User: The target is the tail completion and sheath stabilizer protein from an uncultured Caudovirales phage, and the binder is a 71-residue minibinder.
Target sequence: MTPDYTKVASYDVRSYLWARLQAAGLLTASNYIADGFEIPLVPIIPAQQVPEFNNLLAGRTYIIYDVAQSRARNTNFWASEESITFEVVSKNAAEIQTLVNFITDEFRRYEKSALDVNVSMASTSKFSFLWFALESADPVQSYQNEGGFMTGLVTIKYAYTREVDGITGKYL
Binder starting sequence, the first template: MSPRERFFLRFLKNLQVFFEFKLIDREDFKELVKILQRFFSKEEIEEYKEKYKKNFSSEFLEEFEKALKEQ

Predicted starting complex, target first:
């Protein structure tokens, strides 16, 4: 099998969160048209892609995310550490508090959060998550943003290993 | 195969590669086994280990069993 270097751990984390938010009825997709097809826009968007979806996001609650990476140890083959900041954007302060609390509760449980992600993503993932921890949660900004939007922030940290080829030791 | 079994196998396959390529030392190996024990009960580990033992080398399984007994 050819290695798929486009696989990233943060996408599994984002995909897990989306599945949980949908199951809880807390966030729904917006639709847009691509090549004549109506396509749902998942409202958990990498920060650099937000301008592409301005019209679909206008007036709606959505989440922006951004990833930073750090190393857990000098041996990069067995584990890596990353953090994700989720920025919840909404005109509704109660909704921000709800989403911040939900994200916090999903990812503050260390190995239990990791097990939930691993099981949820078992058939598609190249990653095994070891633990998740809450780094910070800031539920509502104290000043108003342009247009009446407010934001809340949740930063989580996690560690993972990646599936590797048993002969070459390279990523699968 | 259940999602839980699939995760177990993925974890153990990665651990075998790390062991065989000497990418981790004995303490890191034991720590990863300890983490696995936080995910799965003792009974589950024995069941899956026996069910899938042919997927792994004897040398690796011996070290895995030693680490399991050290708790």
């Amino acid at each position: 099998m050819t290695p798929d270097y486009t696989k990233v751990a943060s996408y599994d984390v984002r995909s897990y969160l989306w599945a949980r938010l949908q199951a809880a009825g807390l966030l729904t997709a917006s639709n847009y048209i691509a090549d004549g097809f109506e396509i749902p826009l998942v409202p958990i968007i990498p920060a650099q892609q937000v301008p592409e979806f301005n019209n679909l996001l206008a007036g709606r609650t959505y989440i922006i995310y951004d990833v930073a990476q750090s190393r857990a140890r000098n041996t990069n083959f067995w584990a890596s550490e990353e953090s994700i900041t989720f920025e919840v954007v909404s005109k509704n302060a109660a909704e921000i508090q709800t989403l911040v609390n939900f994200i916090t509760d999903e990812f503050r449980r260390y190995e239990k959060s990791a097990l939930d992600v691993n099981v949820s993503m078992a058939s598609t993932s190249k990653f095994s998550f070891l633990w998740f921890a809450l780094e910070s949660a800031d539920p509502v900004q104290s000043y108003q943003n342009e247009g009446g939007f407010m934001t809340g922030l949740v930063t989580i940290k996690y560690a993972y290993t990646r599936e590797v080829d048993g002969i070459t030791g390279k990523y699968l | 195969m259940s999602p839980r079994e699939r995760f177990f196998l993925r974890f153990l396959k990665n651990l075998q590669v790390f062991f065989e390529f000497k990418l981790i030392d004995r303490e890191d190996f034991k720590e990863l086994v300890k983490i696995l024990q936080r995910f799965f009960s003792k009974e589950e580990i024995e069941e899956y280990k026996e069910k899938y033992k042919k997927n792994f080398s004897s040398e690796f399984l011996e070290e895995f069993e030693k680490a399991l007994k050290e708790q």
The structures and outcomes we discuss are all computed: a model predicts each complex and scores its interface, and nothing here has been measured.
Will V to T at position 17, in the first helix, together with I to V at position 35, in the second, let the binder engage the target more strongly?

Reply: Yes, more strongly, by prediction. V17 rests on the target's V164; T17 keeps that contact and adds G166. V35 still sits against L130, as I35 did. Both replacements are modest in size and keep their footing, but the pair can't be split to say which one helps. This double mutant becomes the template.

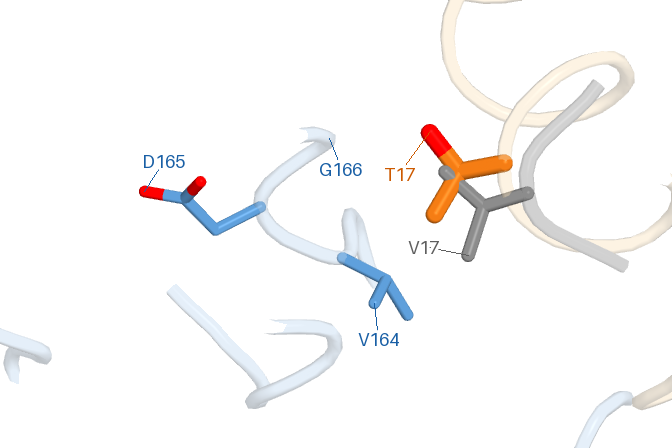
V to T at position 17, with the old side chain gray, the new one orange and the target's V164, D165 and G166 blue. The close-ups each come from a single predicted structure, whose polar contacts are dashed; the description keeps to bonds found in a majority of the models.

User: Next, I to V at position 24, in the loop between the helices, and D to L at position 28, early in the second helix. Would the pair be a gain or a loss for binding to the target?

Reply: A loss, and a large one in the prediction. V24 still touches the target's W78. D28 hydrogen-bonds to W78 and lies against it, whereas L28 only grazes it. Leucine can't make a side-chain hydrogen bond, which probably contributes, though the mutations came together. The template stays as it was.

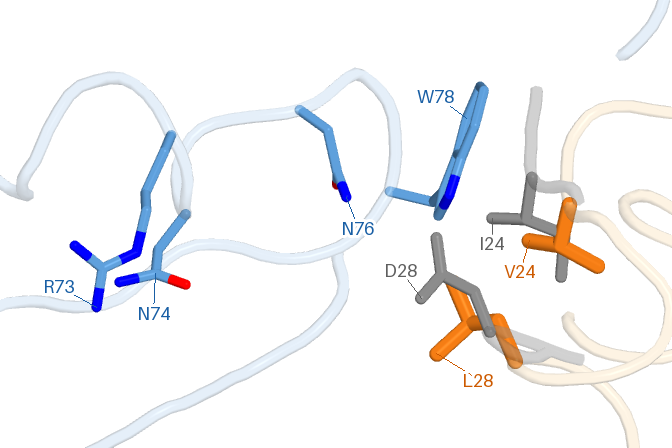
D to L at position 28 and I to V at position 24, near the target's R73, N74, N76 and W78.

User: Before I put F to A at position 7, in the first helix, on the order sheet, tell me: does it hurt binding to the target?

Reply: Yes, predicted binding suffers. F7 fills a space beside the target's L115 and N118. A7 still meets N118 and picks up V119, but loses L115. Alanine is much smaller and less greasy, so it likely buries less surface here. This mutation stands alone, so the loss is its own.

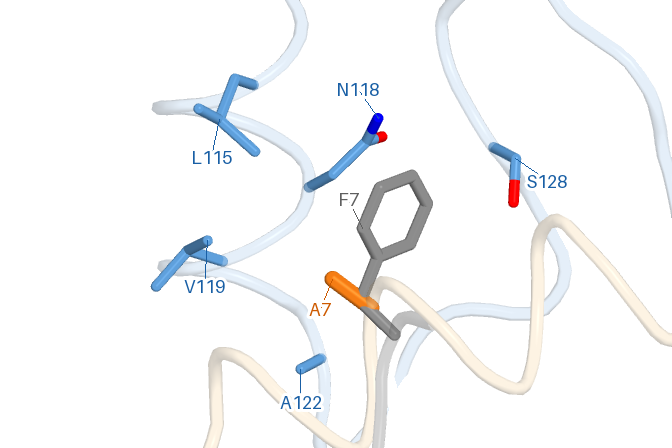
F to A at position 7, with the target's L115, N118, V119, A122 and S128.

User: Will L to F at position 23, in the loop, let the binder engage the target more strongly?

Reply: No, less strongly, the model predicts. L23 lightly brushes the target's N76 and W78; F23 settles on F77 instead. That looks like a fair trade of greasy contacts, so the contacts don't really explain the drop. The template keeps L23.

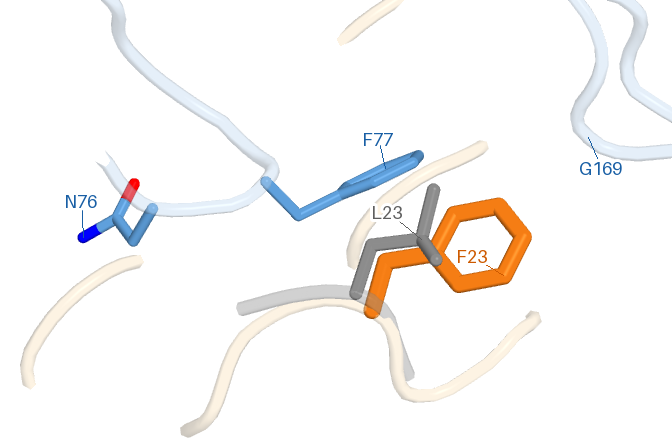
L to F at position 23, with the target's N76, F77 and G169.

User: Would E to S at position 31, in the second helix, be a gain or a loss for binding to the target?

Reply: A loss, on the computed ranking. E31 makes only light contact with the target's W78, and S31 makes no lasting contact at all. Serine is probably too short to reach, although so slight a contact may not be the whole story.

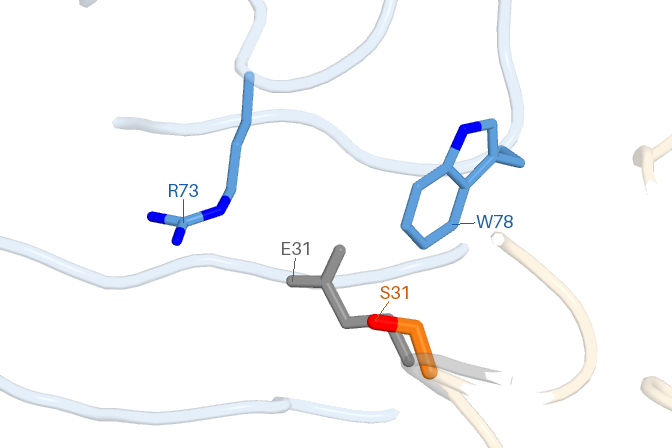
E to S at position 31, beside the target's R73 and W78.

User: Take R to A at position 4, in the first helix, with F to W at position 39, near the end of the second. Before that goes on the order sheet, does it hurt binding to the target?

Reply: No, it's predicted to be essentially neutral. R4 only skims the target's L115 and V119, and A4 skims V119. F39 nestles among E111, A114, L115 and L130; W39 gives up A114 but hydrogen-bonds to the backbone of E111. Gain and loss may roughly cancel. With no clear improvement, the template is unchanged.

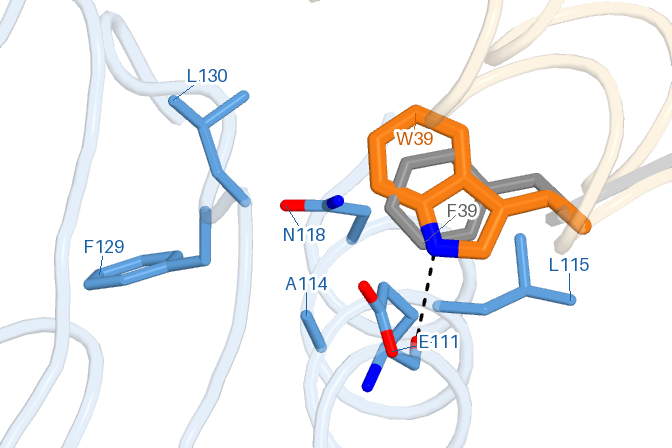
F to W at position 39, among the target's E111, A114, L115, N118, F129 and L130.

User: Will E to Y at position 31 with F to M at position 39 let the binder engage the target more strongly?

Reply: Yes, the prediction is stronger engagement. E31 hardly meets W78, while Y31 lies on the target's R73 and W78 and hydrogen-bonds to W131. M39 keeps all four of F39's neighbors: E111, A114, L115 and L130. Tyrosine offers both an aromatic ring and a hydroxyl, which plausibly suits this patch, but the two mutations aren't separated. Both join the template.

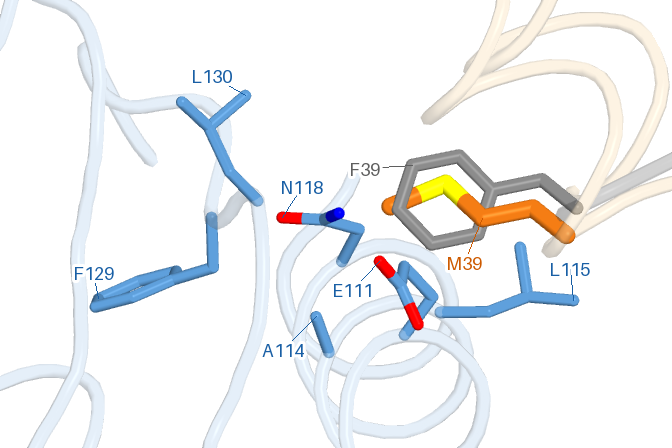
F to M at position 39, with the target's E111, A114, L115, N118, F129 and L130.

User: Would P to I at position 3, at the start of the first helix, plus M to R at position 39 be a gain or a loss for binding to the target?

Reply: A loss, and a severe one as modelled. P3 lightly touches the target's V119 and A122, and M39 sits in its mostly greasy pocket. For the mutant, the model finds no placement it trusts, so there are no new contacts to read. Putting a charge where M39 meets A114, L115 and L130 is a likely problem, but P3 changed too.

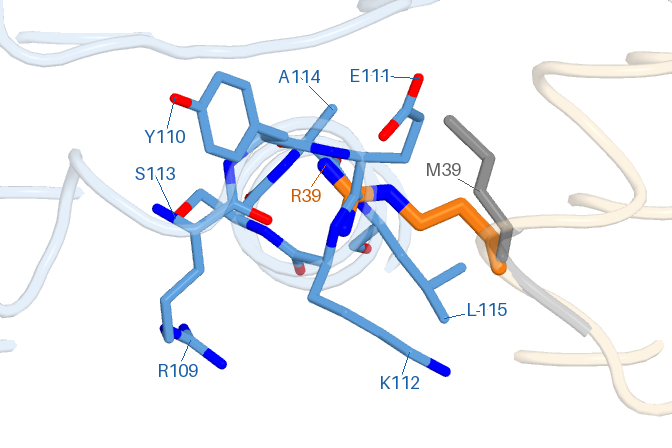
M to R at position 39, laid onto the earlier design's pose, with the target's R109, Y110, E111, K112, S113, A114 and L115.

User: Before I put D to V at position 28 with M to L at position 39 on the order sheet, tell me: does it hurt binding to the target?

Reply: Yes, predicted binding suffers badly. D28 hydrogen-bonds to the target's N74 and W78 and rests on W78; M39 holds its four neighbors. Again the model can't place the mutant reliably. Valine can't replace aspartate's hydrogen bonds, a plausible part of the loss, but leucine's share is unknown. The template keeps D28 and M39.

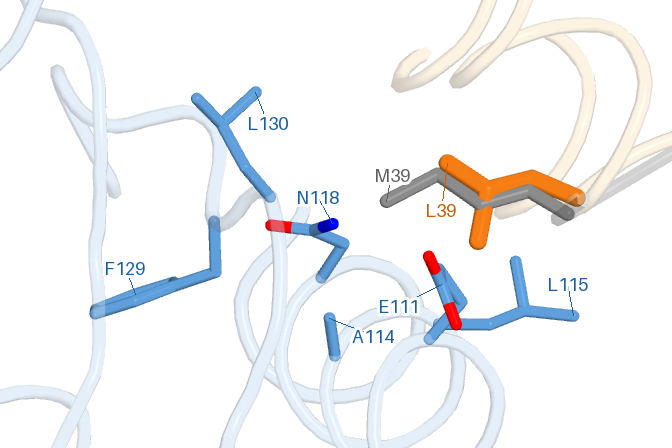
M to L at position 39, with the target's E111, A114, L115, N118, F129 and L130.

User: Will D to T at position 28 with Y to E at position 31 let the binder engage the target more strongly?

Reply: No, less strongly, by the model's estimate. T28 still lies on the target's W78 but loses D28's hydrogen bonds to N74 and W78. E31 merely grazes R73, giving up Y31's contact with W78 and hydrogen bond to W131. Either loss could matter, and the pair doesn't tell them apart.

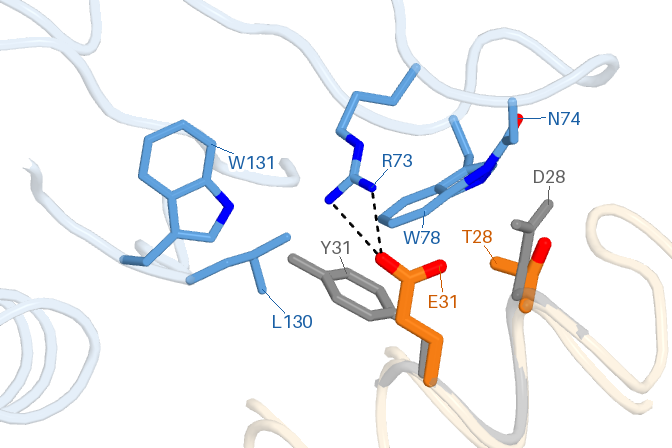
D to T at position 28 and Y to E at position 31, near the target's R73, N74, W78, L130 and W131.

User: Would R to E at position 4 and R to M at position 6, both in the first helix, be a gain or a loss for binding to the target?

Reply: Neither one; the prediction is about level. E4 sits against the target's V119, which R4 only skims along with L115. M6 keeps R6's contact with A122 and adds S123. Neither arginine makes a charged contact here, which may be why removing both costs little. The template still carries R4 and R6.

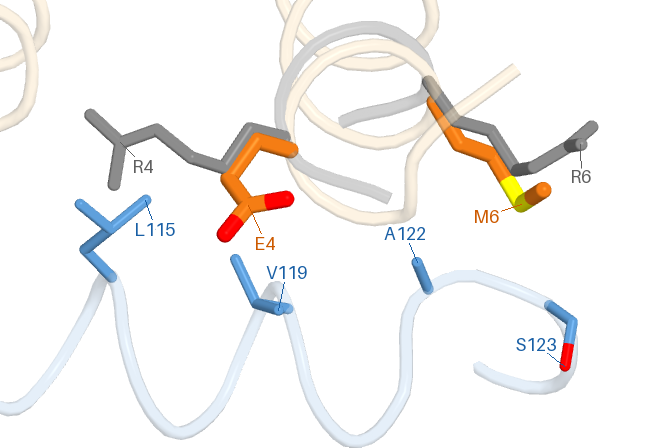
R to M at position 6 and R to E at position 4, beside the target's L115, V119, A122 and S123.

User: Before I put L to W at position 23 on the order sheet, tell me: does it hurt binding to the target?

Reply: No, it actually helps, in the prediction. L23 has just a backbone hydrogen bond to the target's N76. W23 spreads over N76, W78, V164 and G169. Tryptophan's large aromatic surface probably accounts for the wider contact, and since the mutation is alone, the gain belongs to it. W23 enters the template.

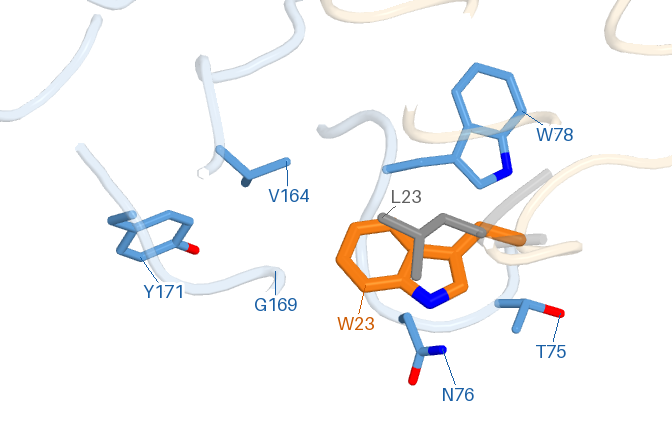
L to W at position 23, with the target's T75, N76, W78, V164, G169 and Y171.

User: Will R to N at position 10, in the first helix, with D to K at position 28 let the binder engage the target more strongly?

Reply: No, far less strongly, the model predicts. R10 hydrogen-bonds to the backbone of the target's A122 and S125 and lies along E163; N10 just touches A122. K28 stays on W78. Asparagine is shorter and uncharged, so it likely can't cover arginine's contacts, but the reversed charge at 28 may also weigh in.

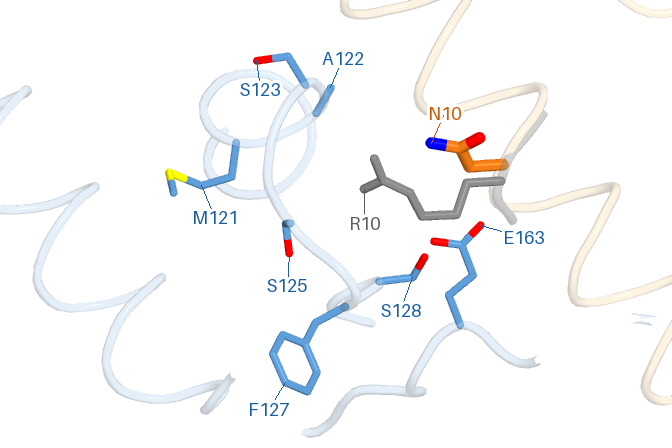
R to N at position 10, with the target's M121, A122, S123, S125, F127, S128 and E163.

User: Would R to L at position 6 with F to Q at position 7 be a gain or a loss for binding to the target?

Reply: A loss, in the computed comparison. L6 only brushes the target's A122, where R6 meets A122 and S123. Q7 keeps L115 and N118, adds V119 and hydrogen-bonds to N118's backbone, but loses S128. Polar glutamine may suit this greasy spot less well than phenylalanine, though L6 shares the blame. The template holds.

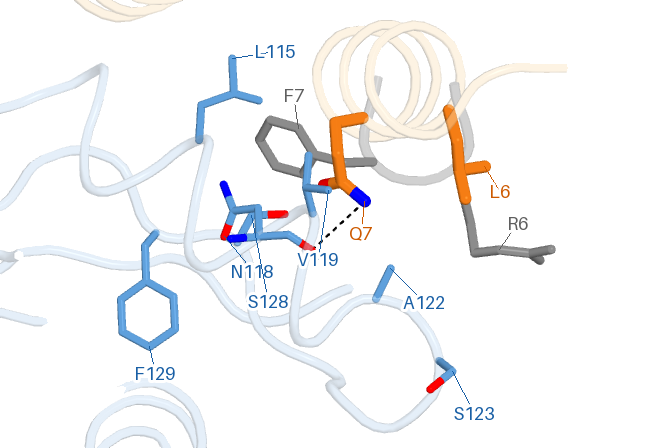
F to Q at position 7 and R to L at position 6, near the target's L115, N118, V119, A122, S123, S128 and F129.

User: Before I put F to I at position 18, in the first helix, with W to T at position 23 on the order sheet, tell me: does it hurt binding to the target?

Reply: Yes, predicted binding suffers heavily. F18 touches the target's W78 and T161; I18 keeps only W78. T23 grazes F77 and abandons all four of W23's neighbors. Two aromatic side chains shrink at once, so lost surface is the likely reason, without a way to divide it.

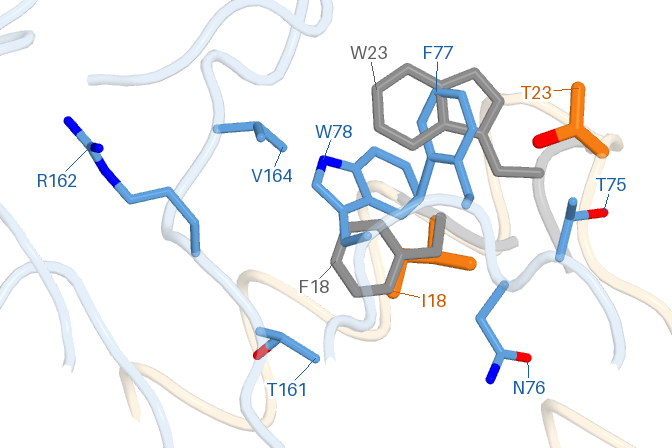
W to T at position 23 and F to I at position 18, with the target's T75, N76, F77, W78, T161, R162 and V164.

User: Will F to Y at position 18 with I to M at position 24 let the binder engage the target more strongly?

Reply: No, less strongly, according to the prediction. Y18 keeps the target's W78 and T161, adds V164 and hydrogen-bonds to R162's backbone. M24 stays on W78. Meanwhile the binder's N14 loses its hydrogen bonds to the backbone of R162 and V164, which may offset the gain. F18 and I24 remain in the template.

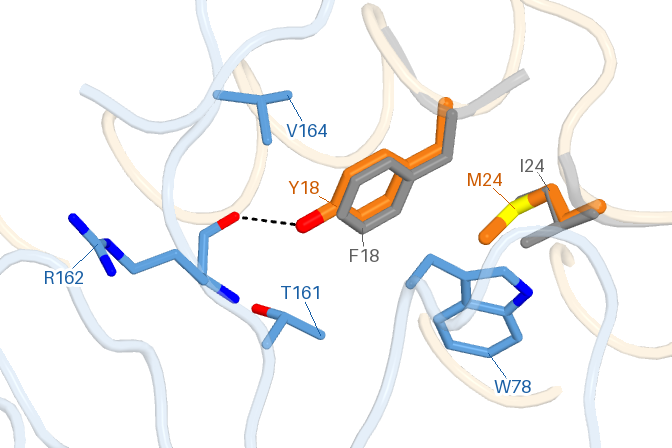
F to Y at position 18 and I to M at position 24, near the target's W78, T161, R162 and V164.

User: Would R to A at position 6 with F to M at position 7 be a gain or a loss for binding to the target?

Reply: A loss, as predicted by the model. A6 has no lasting contact, while R6 rests on the target's A122 and S123. M7 keeps N118 and gains V119 and A122, but drops L115 and S128. Alanine's short side chain probably explains the gap at 6; how much each mutation costs is unclear.

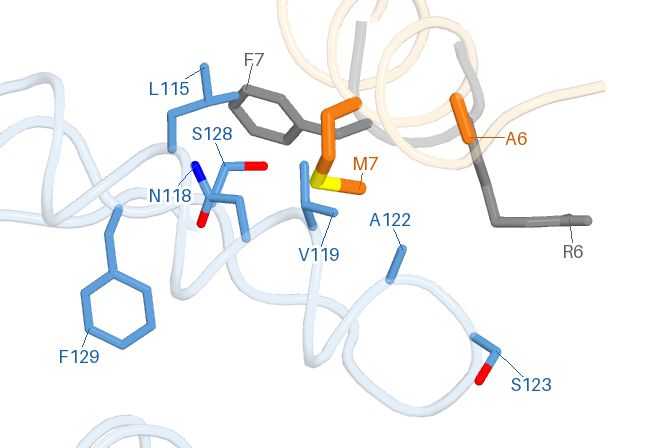
F to M at position 7 and R to A at position 6, with the target's L115, N118, V119, A122, S123, S128 and F129.

User: Before I put R to N at position 10 with R to K at position 38, in the second helix, on the order sheet, tell me: does it hurt binding to the target?

Reply: Yes, the model expects weaker binding. N10 again only touches A122, without R10's backbone hydrogen bonds to A122 and S125 or its contact with E163. K38 keeps R38's salt bridge with the target's E111, as its positive charge allows. That points to N10 as the likelier cause, without proving it.

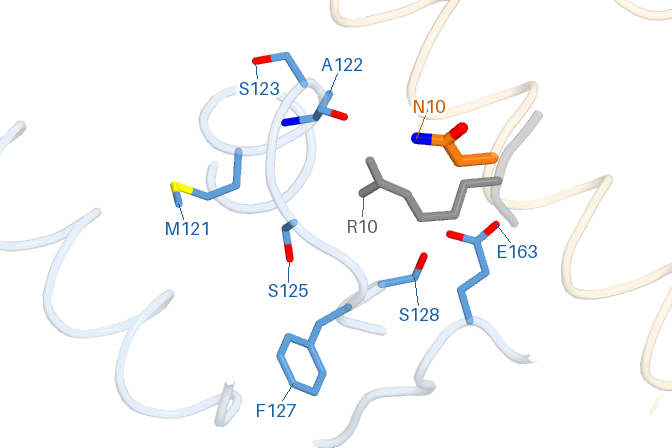
R to N at position 10, beside the target's M121, A122, S123, S125, F127, S128 and E163.

User: Which sequence is the best overall?

Reply: The template with W23, which also carries T17, Y31, V35 and M39. It is predicted to be far better than the starting design.
Best design: MSPRERFFLRFLKNLQTFFEFKWIDREDFKYLVKVLQRMFSKEEIEEYKEKYKKNFSSEFLEEFEKALKEQ

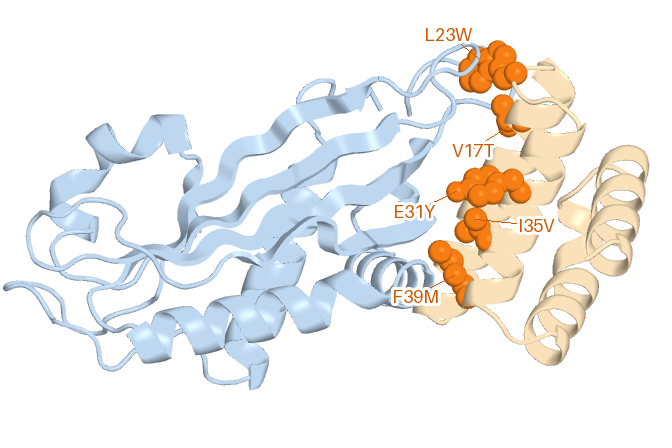
The whole complex, target pale blue and binder pale orange, with the side chains that differ from the start as orange spheres.

User: So what does this target want from a binder?

Reply: The predictions favor a broad aromatic at position 23, over the target's N76, W78, V164 and G169. Tryptophan is the clearest gain; phenylalanine alone is worse, so not just any ring will do. At position 7 they favor phenylalanine against L115 and N118: alanine alone loses, and glutamine and methionine lose in pairs.

Other lessons are less certain because mutations came together. Keep aspartate at 28, beside W78: every mutant that replaces it falls, though always with a partner. Keep arginine at 10, whose reach to the backbone of A122 and S125 vanishes with asparagine both times. Tyrosine at 31 looks useful near W78 and W131, while serine there loses on its own. Phenylalanine at 18 also seems worth keeping.

At 39, a greasy side chain suits A114, L115 and L130. Methionine is in the best design and tryptophan in a neutral pair; avoid arginine, and treat leucine with caution, since both appear only in failing pairs. Position 4 looks tolerant, and 6 may accept methionine, but leucine and alanine at 6 appear only in losing pairs.